The target was the 26S proteasome regulatory complex subunit PSMD10 from Oleaceae.

Target sequence: MAENKLYDAAVKGDIRSLLDLLKEDPLIFDRVSFTCSNKTPLHIATICQHTAFVQEIAQRNPLLAAELDSHQSSSLHIASAKGYAEIVKATVSASPDMCLARDFHGRNPLHLAAINGQVMVFNELIKTSSLAVQEKADRGQTVLHLCVKHKQLQCRLFMWSLVVIMWSTVTSTVITYALSIAVVRPQKDRKPTRDGVRNTVYCG

Starting nanobody (VHH), numbered sequentially along the chain: EVKLVESGGGLVQPGGSLRLSCAASGSISSFSLMGWYRQTPGKQRDLVADINSDGNINYGDSVKGRFTISRDNTKNTVYLQMNSLKPEDTAVYYCYGYRLGYGDYWGQGTQVTVSS

The predicted pose of the binder on its target:
């Protein structure tokens, strides 16, 4: 019964009910029985875009920010796909390692932001985790591949701006990474028909 | 120090209206929850209404449909529009705030009296 009230509060974003429940039972998050999709109250509040509710839970119980639903998605994955930038900030702060966590399709939160054109979240995630930028989704797709494949011009242009900025500062790690994102491959794997793509291709 | 300051209370005839406001002092992070409680002599404080920073609202059963709460997050200010006032609405009305990481805040209270 208390768990049902907690999930009802999460659906509504009802901070009063949450605070009252915590006064009655400070360990209520440890007693949560999951739905058939294994979604926690944090997942539910995230889906419903209840930023204040998410912030309260993430601060009180950061471990919920690392919990995965039946699709291996954390609240950060969901918030990143949906573009909920303030929820991204709260969930990253609670569990930074989730920036690298992969869902059932091998996608991290940055991949999901790229797929869905979530520019504000995309920028926030890049600033938070440079390693997430280097990770590939299933089938070897880079962040830039996903931006192009899903026609996300703003995310693609941001990646190219990073390449330009890093070229002027000259670090080997950044240059190597930017070239791998731009789909520049070793000669033995390259398709010969795309020679001018980087300089003449418009994201469409 | 953060303080909540109420205004707008007073005497009004039955069926009348009043608008309460409450402002938080200082330039601080927003309250995750703001609202109004009321207390009659000899009774506990009862929820009148609250509103979180995302705009989600709760009303007490006795005021639902008559009172409207709103807030201005940029000013850390909460408002209570009280319509169709009844003698039983007579009470001291307290502004309430909750800040993530800091806890509860209460105003000093403002008297609302509904009588002929």
């Amino acid at each position: 019964m208390a768990e049902n009230k907690l999930y009802d509060a999460a659906v509504k974003g009802d901070i009063r009910s949450l605070l009252d429940l915590l006064k009655e039972d400070p360990l209520i998050f440890d007693r949560v029985s999951f739905t058939c999709s294994n979604k926690t109250p944090l997942h539910i509040a995230t889906i419903c875009q209840h930023t204040a509710f998410v912030q309260e839970i993430a601060q009180r119980n950061p471990l919920l920010a690392a919990e995965l639903d039946s699709h291996q998605s954390s609240s950060l994955h969901i918030a990143s796909a949906k573009g909920y930038a303030e929820i991204v900030k709260a969930t990253v702060s609670a569990s930074p390692d989730m920036c690298l966590a992969r869902d059932f399709h091998g996608r991290n939160p940055l991949h999901l932001a790229a797929i869905n054109g979530q520019v504000m979240v995309f920028n926030e995630l890049i600033k938070t985790s440079s390693l997430a930028v280097q990770e590939k989704a299933d089938r070897g797709q880079t962040v830039l591949h996903l931006c192009v494949k899903h026609k996300q011009l703003q995310c693609r242009l941001f990646m190219w701006s990073l390449v330009v900025i890093m070229w002027s500062t000259v670090t080997s790690t950044v240059i190597t990474y930017a070239l791998s994102i731009a789909v520049v491959r070793p000669q033995k794997d390259r398709k010969p028909t795309r020679d001018g793509v980087r300089n003449t291709v418009y994201c469409g | 120090e953060v303080k909540l300051v109420e205004s707008g209370g007073g005497l009004v005839q039955p069926g009348g209206s009043l608008r309460l406001s409450c402002a938080a002092s200082g330039s601080i992070s927003s309250f995750s929850l703001m609202g109004w409680y009321r207390q009659t002599p000899g009774k506990q404080r009862d929820l009148v209404a609250d509103i979180n920073s995302d705009g989600n609202i709760n009303y007490g059963d006795s005021v639902k449909g008559r009172f409207t709460i709103s807030r201005d997050n940029t000013k850390n200010t909460v408002y209570l529009q009280m319509n169709s006032l009844k003698p039983e609405d007579t009470a001291v009305y307290y502004c309430y705030g909750y800040r993530l990481g800091y806890g509860d805040y209460w105003g000093q209270g403002t008297q609302v009296t509904v009588s002929s």

All structures and outcomes here were computed, not measured, with each mutation judged at the predicted interface.

## Variant 1: Gly101Asp

Gly101, in the nanobody's CDR3, only grazed target Gln59. With Gly101Asp, the variant ranked worse than the starting design, which remained the baseline. The aspartate lay against Gln59 and hydrogen-bonded to it, so the contacts did not explain the drop. The loop may have needed glycine's backbone freedom.

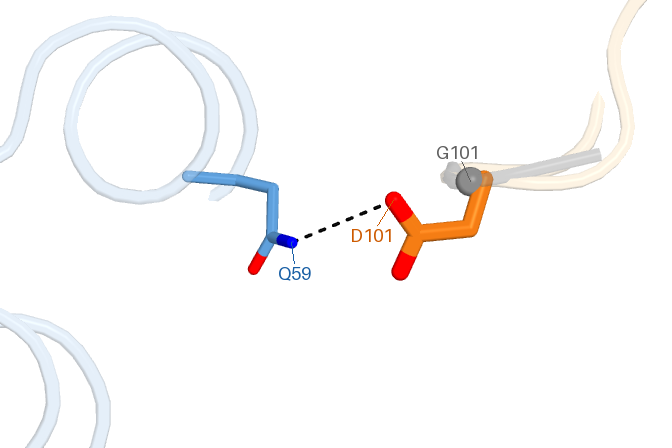
Gly101Asp beside target Gln59, with the old residue in gray, the new one in orange and the target in blue. Here and below, any dashes link polar atoms that lie close in one sampled model; the text follows the consensus of the predictions, so the two can differ.

## Variant 2: Leu100Val

Leu100Val shortened a CDR3 side chain that rested on target Gln55, Glu56 and Gln59. The mutation was predicted to be harmful and was dropped. Valine touched the same residues, but nanobody Asp54 lost its hydrogen bonds to the backbone of target Thr51 and Ala52. A shorter reach may have shifted how the nanobody sat.

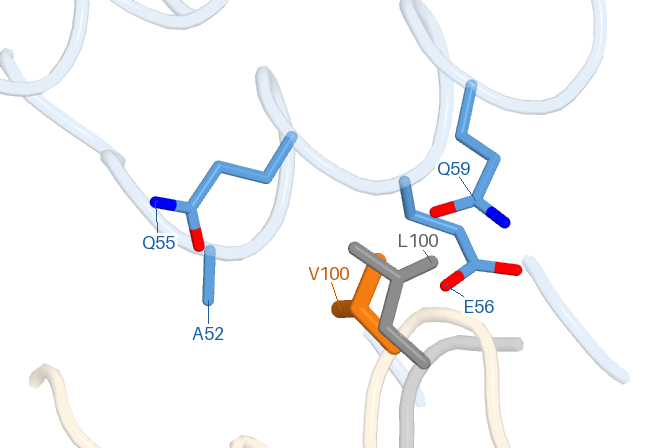
Leu100Val with target Ala52, Gln55, Glu56 and Gln59.

## Variant 3: Ser32Arg

Ser32 in CDR1 made marginal contact with target Ala52 and Glu56. Ser32Arg ranked far worse than the baseline, and the nanobody could not be placed reliably on the target. Although arginine can pair with glutamate, there was probably too little room for it here.

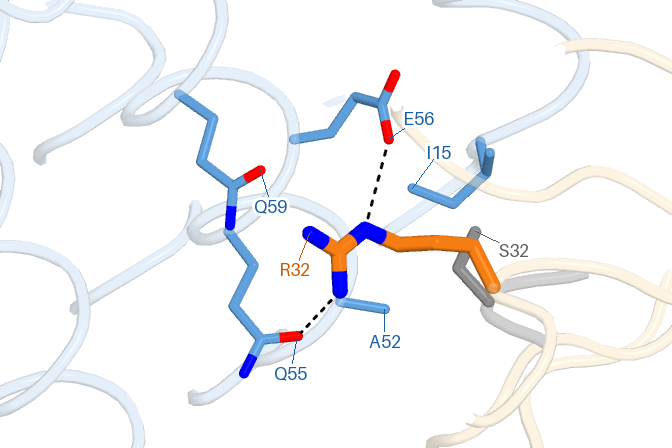
Ser32Arg among target Ile15, Ala52, Gln55, Glu56 and Gln59.

## Variant 4: Ser32Val

Ser32Val put a compact hydrophobic residue where the same serine had skimmed target Ala52 and Glu56. It was predicted to diminish binding sharply, and no dependable complex emerged. Together with the arginine result, this suggested that serine's small size or its hydroxyl mattered. Ser32 stayed.

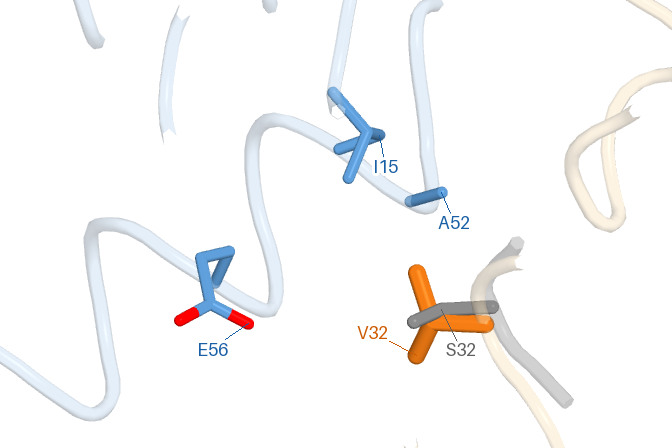
Ser32Val near target Ile15, Ala52 and Glu56.

## Variant 5: Asp50Gly

Asp50Gly removed the CDR2 carboxylate that formed a salt bridge with target Arg16. The variant ranked much worse and was discarded, its binding mode uncertain. Losing the charge pair was a plausible cause, though glycine could also have loosened the nanobody's strand.

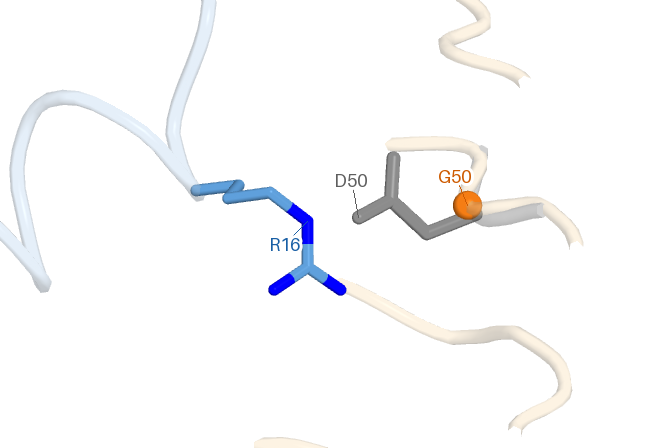
Asp50Gly overlaid on the baseline pose, with target Arg16.

## Variant 6: Ser53Phe

Ser53Phe placed an aromatic ring at a CDR2 position that just brushed target Ala52. Predicted binding diminished, so serine was retained. The ring hardly engaged Ala52 either, although nanobody Asp54 gained contact with target His50. The contacts gave no clear cause, but the hydrophobic ring may have been left exposed.

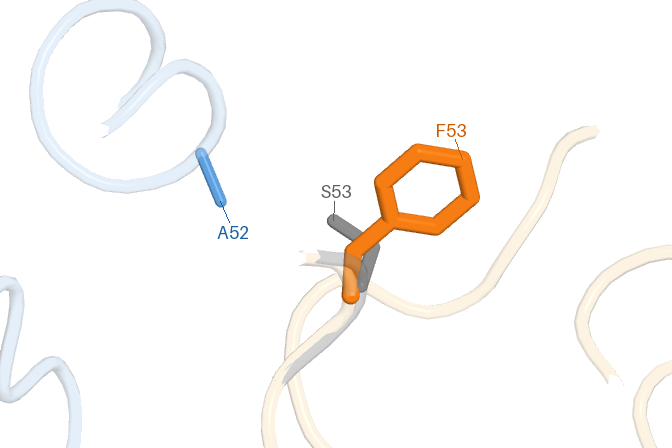
Ser53Phe next to target Ala52.

## Variant 7: Gly101Leu

Gly101Leu added a nonpolar side chain to the CDR3 glycine at the fringe of target Gln59. It ranked worse, leaving the baseline unchanged. Leucine did settle against Gln59, but as with aspartate, the extra contact apparently did not repay the loss of glycine.

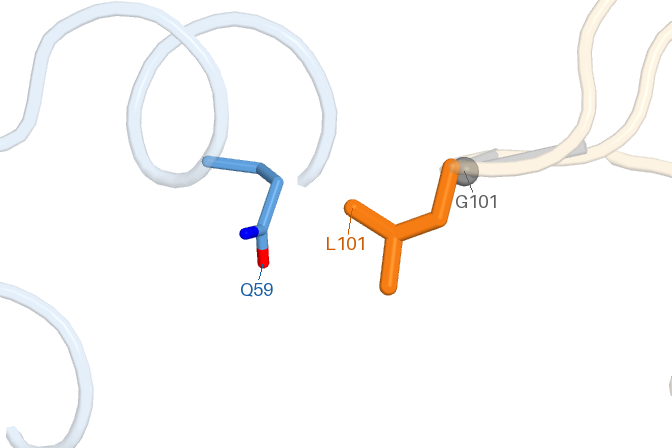
Gly101Leu beside target Gln59.

## Variant 8: Asn52His

Asn52 in CDR2 hydrogen-bonded to the backbone of target Gly13 and leaned on Ile15. Asn52His was predicted to be very harmful and was not kept. No trustworthy bound arrangement was found. The bulkier imidazole probably could not reproduce the amide's hydrogen-bond geometry so close to the target's main chain.

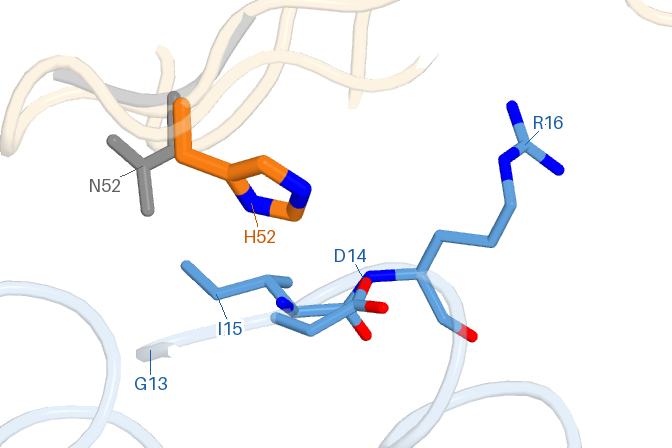
Asn52His superimposed on the baseline pose, with target Gly13, Asp14, Ile15 and Arg16.

## Variant 9: Asp54Leu

Asp54 in CDR2 hydrogen-bonded to the backbone of target Thr51 and Ala52 and sat against Thr51. Asp54Leu ranked far worse, with no reliable docking, and the baseline stood. Those target residues begin a helix, where free backbone NH groups commonly welcome a carboxylate. Leucine could offer no such cap, which likely explained the loss.

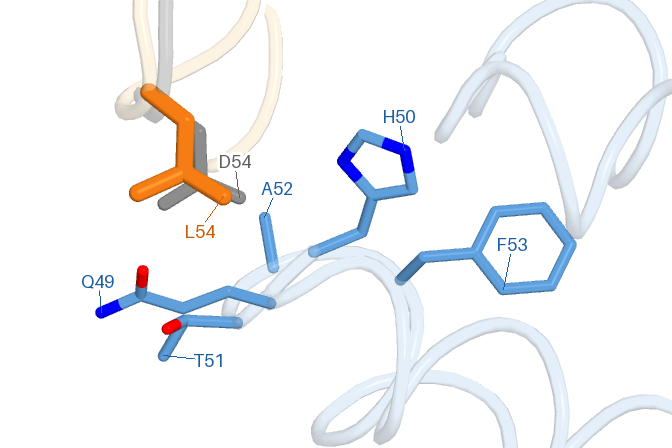
Asp54Leu laid onto the baseline pose, with target Gln49 through Phe53.

## Variant 10: Asn56Ser

Asn56Ser trimmed the CDR2 residue that hydrogen-bonded to the backbone of target Lys12. A large loss of binding was predicted, and the mutation was set aside. The nanobody's placement became uncertain. Serine may have been too short either to reach that backbone or to cover the surface next to it.

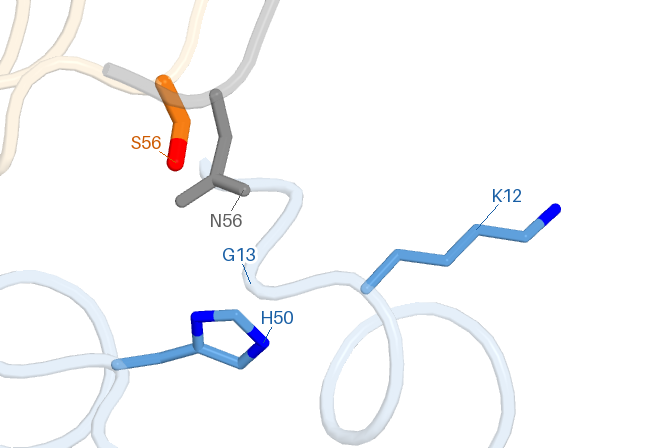
Asn56Ser with target Lys12, Gly13 and His50.

## Variant 11: Asp54His

Asp54His exchanged the CDR2 carboxylate that held the backbone of target Thr51 and Ala52 for a polar ring. This variant ranked much worse and gave no credible complex, so aspartate remained. With both leucine and histidine disfavored, the start of the helix seemed to call for a small, negatively charged acceptor.

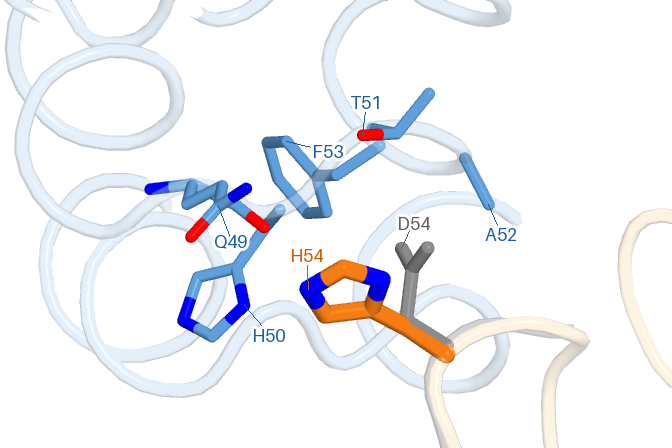
Asp54His overlaid on the baseline pose, alongside target Gln49 through Phe53.

## Variant 12: Asn58Arg

Asn58 in CDR2 formed a hydrogen bond with target Asp14. Asn58Arg was predicted to be strongly harmful and was rejected. A salt bridge to Asp14 was conceivable, but no convincing orientation emerged. Arginine may have been too long for the gap, or been repelled by nearby target Arg16.

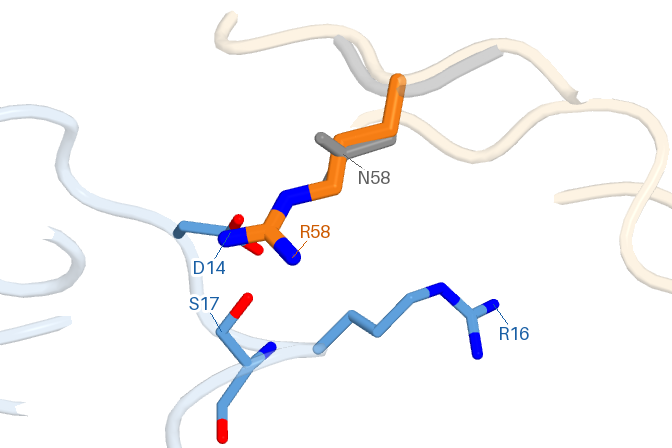
Asn58Arg superimposed on the baseline pose, with target Asp14, Arg16 and Ser17.

## Variant 13: Asn52Asp

Asn52Asp kept the shape but changed the charge of the CDR2 residue that met target Ile15 and the Gly13 backbone. It ranked far worse, its position on the target unresolved, and Asn52 was preserved. Aspartate lacks the amide's hydrogen-bond donor. Read alongside histidine, this implied a need for a precisely placed donor.

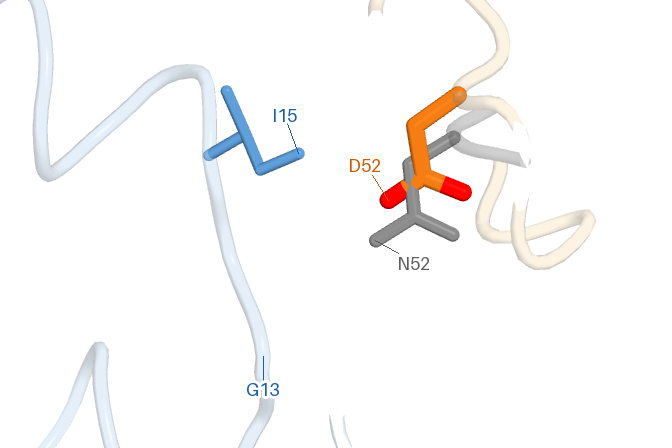
Asn52Asp near target Gly13 and Ile15.

## Variant 14: Asn56Ile

Asn56Ile swapped the CDR2 amide bonded to the backbone of target Lys12 for a branched hydrocarbon. The mutation was predicted to boost binding, and this variant became the baseline. Isoleucine gave up the hydrogen bond and nestled against target Gly13. Glycine leaves the neighboring backbone accessible, and covering that patch may have been worth more than the polar bond, something serine was probably too small to do.

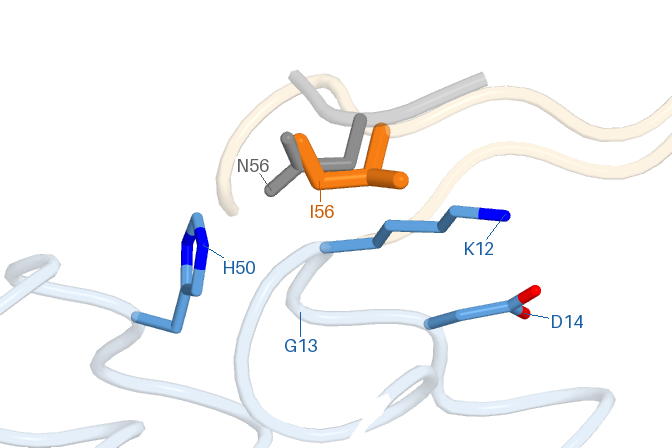
Asn56Ile with target Lys12, Gly13, Asp14 and His50.

## Variant 15: Ile56Leu

Ile56Leu moved the branch point of the CDR2 side chain now resting on target Gly13. It ranked worse than the new baseline, so isoleucine was carried forward. Leucine still touched Gly13 and also reached target Asp14. Its shape may have fitted less snugly, or brought nonpolar atoms too near that carboxylate.

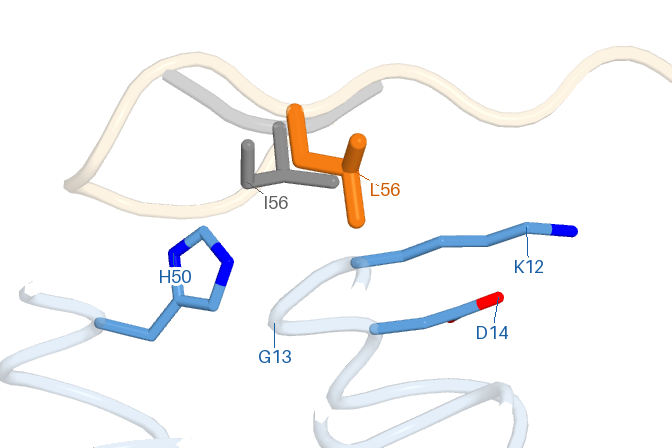
Ile56Leu among target Lys12, Gly13, Asp14 and His50.

## Variant 16: Gly101Ile

Gly101Ile introduced a beta-branched residue where CDR3 lightly touched target Gln59. It was predicted to be harmful, and the baseline kept its glycine. Isoleucine pressed against Gln59, as aspartate and leucine had. The shared result pointed to a preference of the loop for glycine more than to any particular side-chain chemistry.

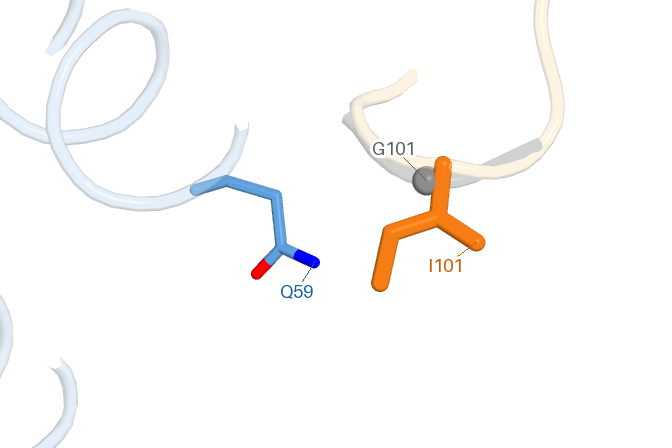
Gly101Ile beside target Gln59.

## Variant 17: Leu100Arg

Leu100Arg lengthened and charged the CDR3 side chain lying across target Gln55, Glu56 and Gln59. The variant ranked better and replaced the baseline. Arginine preserved that packing and added hydrogen bonds to Gln55 and Gln59. Its long aliphatic stem probably supplied the reach that valine lacked, while its guanidinium group suited this polar helix face. The charge of Glu56 may have helped, though no salt bridge was seen.

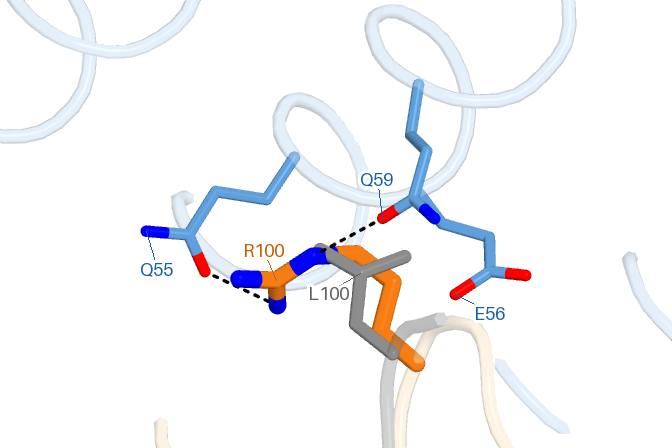
Leu100Arg with target Gln55, Glu56 and Gln59.

## Final design

The best design carried Asn56Ile/Leu100Arg. It ranked far better than the start, and its interface was predicted with moderate confidence.

Final sequence: EVKLVESGGGLVQPGGSLRLSCAASGSISSFSLMGWYRQTPGKQRDLVADINSDGIINYGDSVKGRFTISRDNTKNTVYLQMNSLKPEDTAVYYCYGYRRGYGDYWGQGTQVTVSS

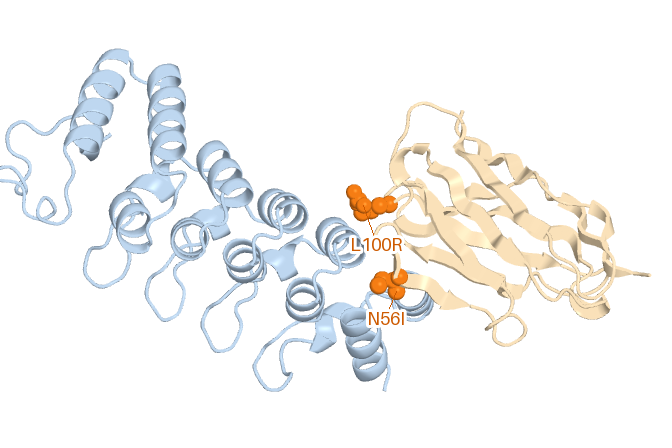
The whole final complex, with the target in pale blue, the nanobody in pale orange and the Asn56Ile/Leu100Arg side chains as orange spheres.

## What the target wanted from a binder

In CDR2, the predictions favored short polar side chains matched closely to the target: Asn52 at the backbone of target Gly13, Asp54 at the backbone of target Thr51 and Ala52, and Asn58 at target Asp14. Nanobody position 56 did best with hydrophobic isoleucine, which in the final model covered target Gly13 and His50.

In CDR3, they favored a long side chain with hydrogen-bond donors at position 100, where arginine engaged target Gln55, Glu56 and Gln59. Nanobody Tyr98 lay against target Leu19 and Glu56 and hydrogen-bonded to Glu56 and Arg60, while Leu33 in CDR1 rested on target Ile15 and Arg16. Neither was mutated, so their importance was inferred from contacts alone.

Target Arg16 had a polar partner in both the starting and final models. Nanobody Asp50 and Tyr37 filled that role at first, and Tyr96 did so in the end. Asp50 still seemed worth keeping, given the large predicted cost of replacing it with glycine in the starting design.

The predictions argued against adding bulk at nanobody Ser32, Ser53 or Gly101, shortening the side chains at positions 56 or 100, and altering the size or charge of Asn52, Asp54 or Asn58.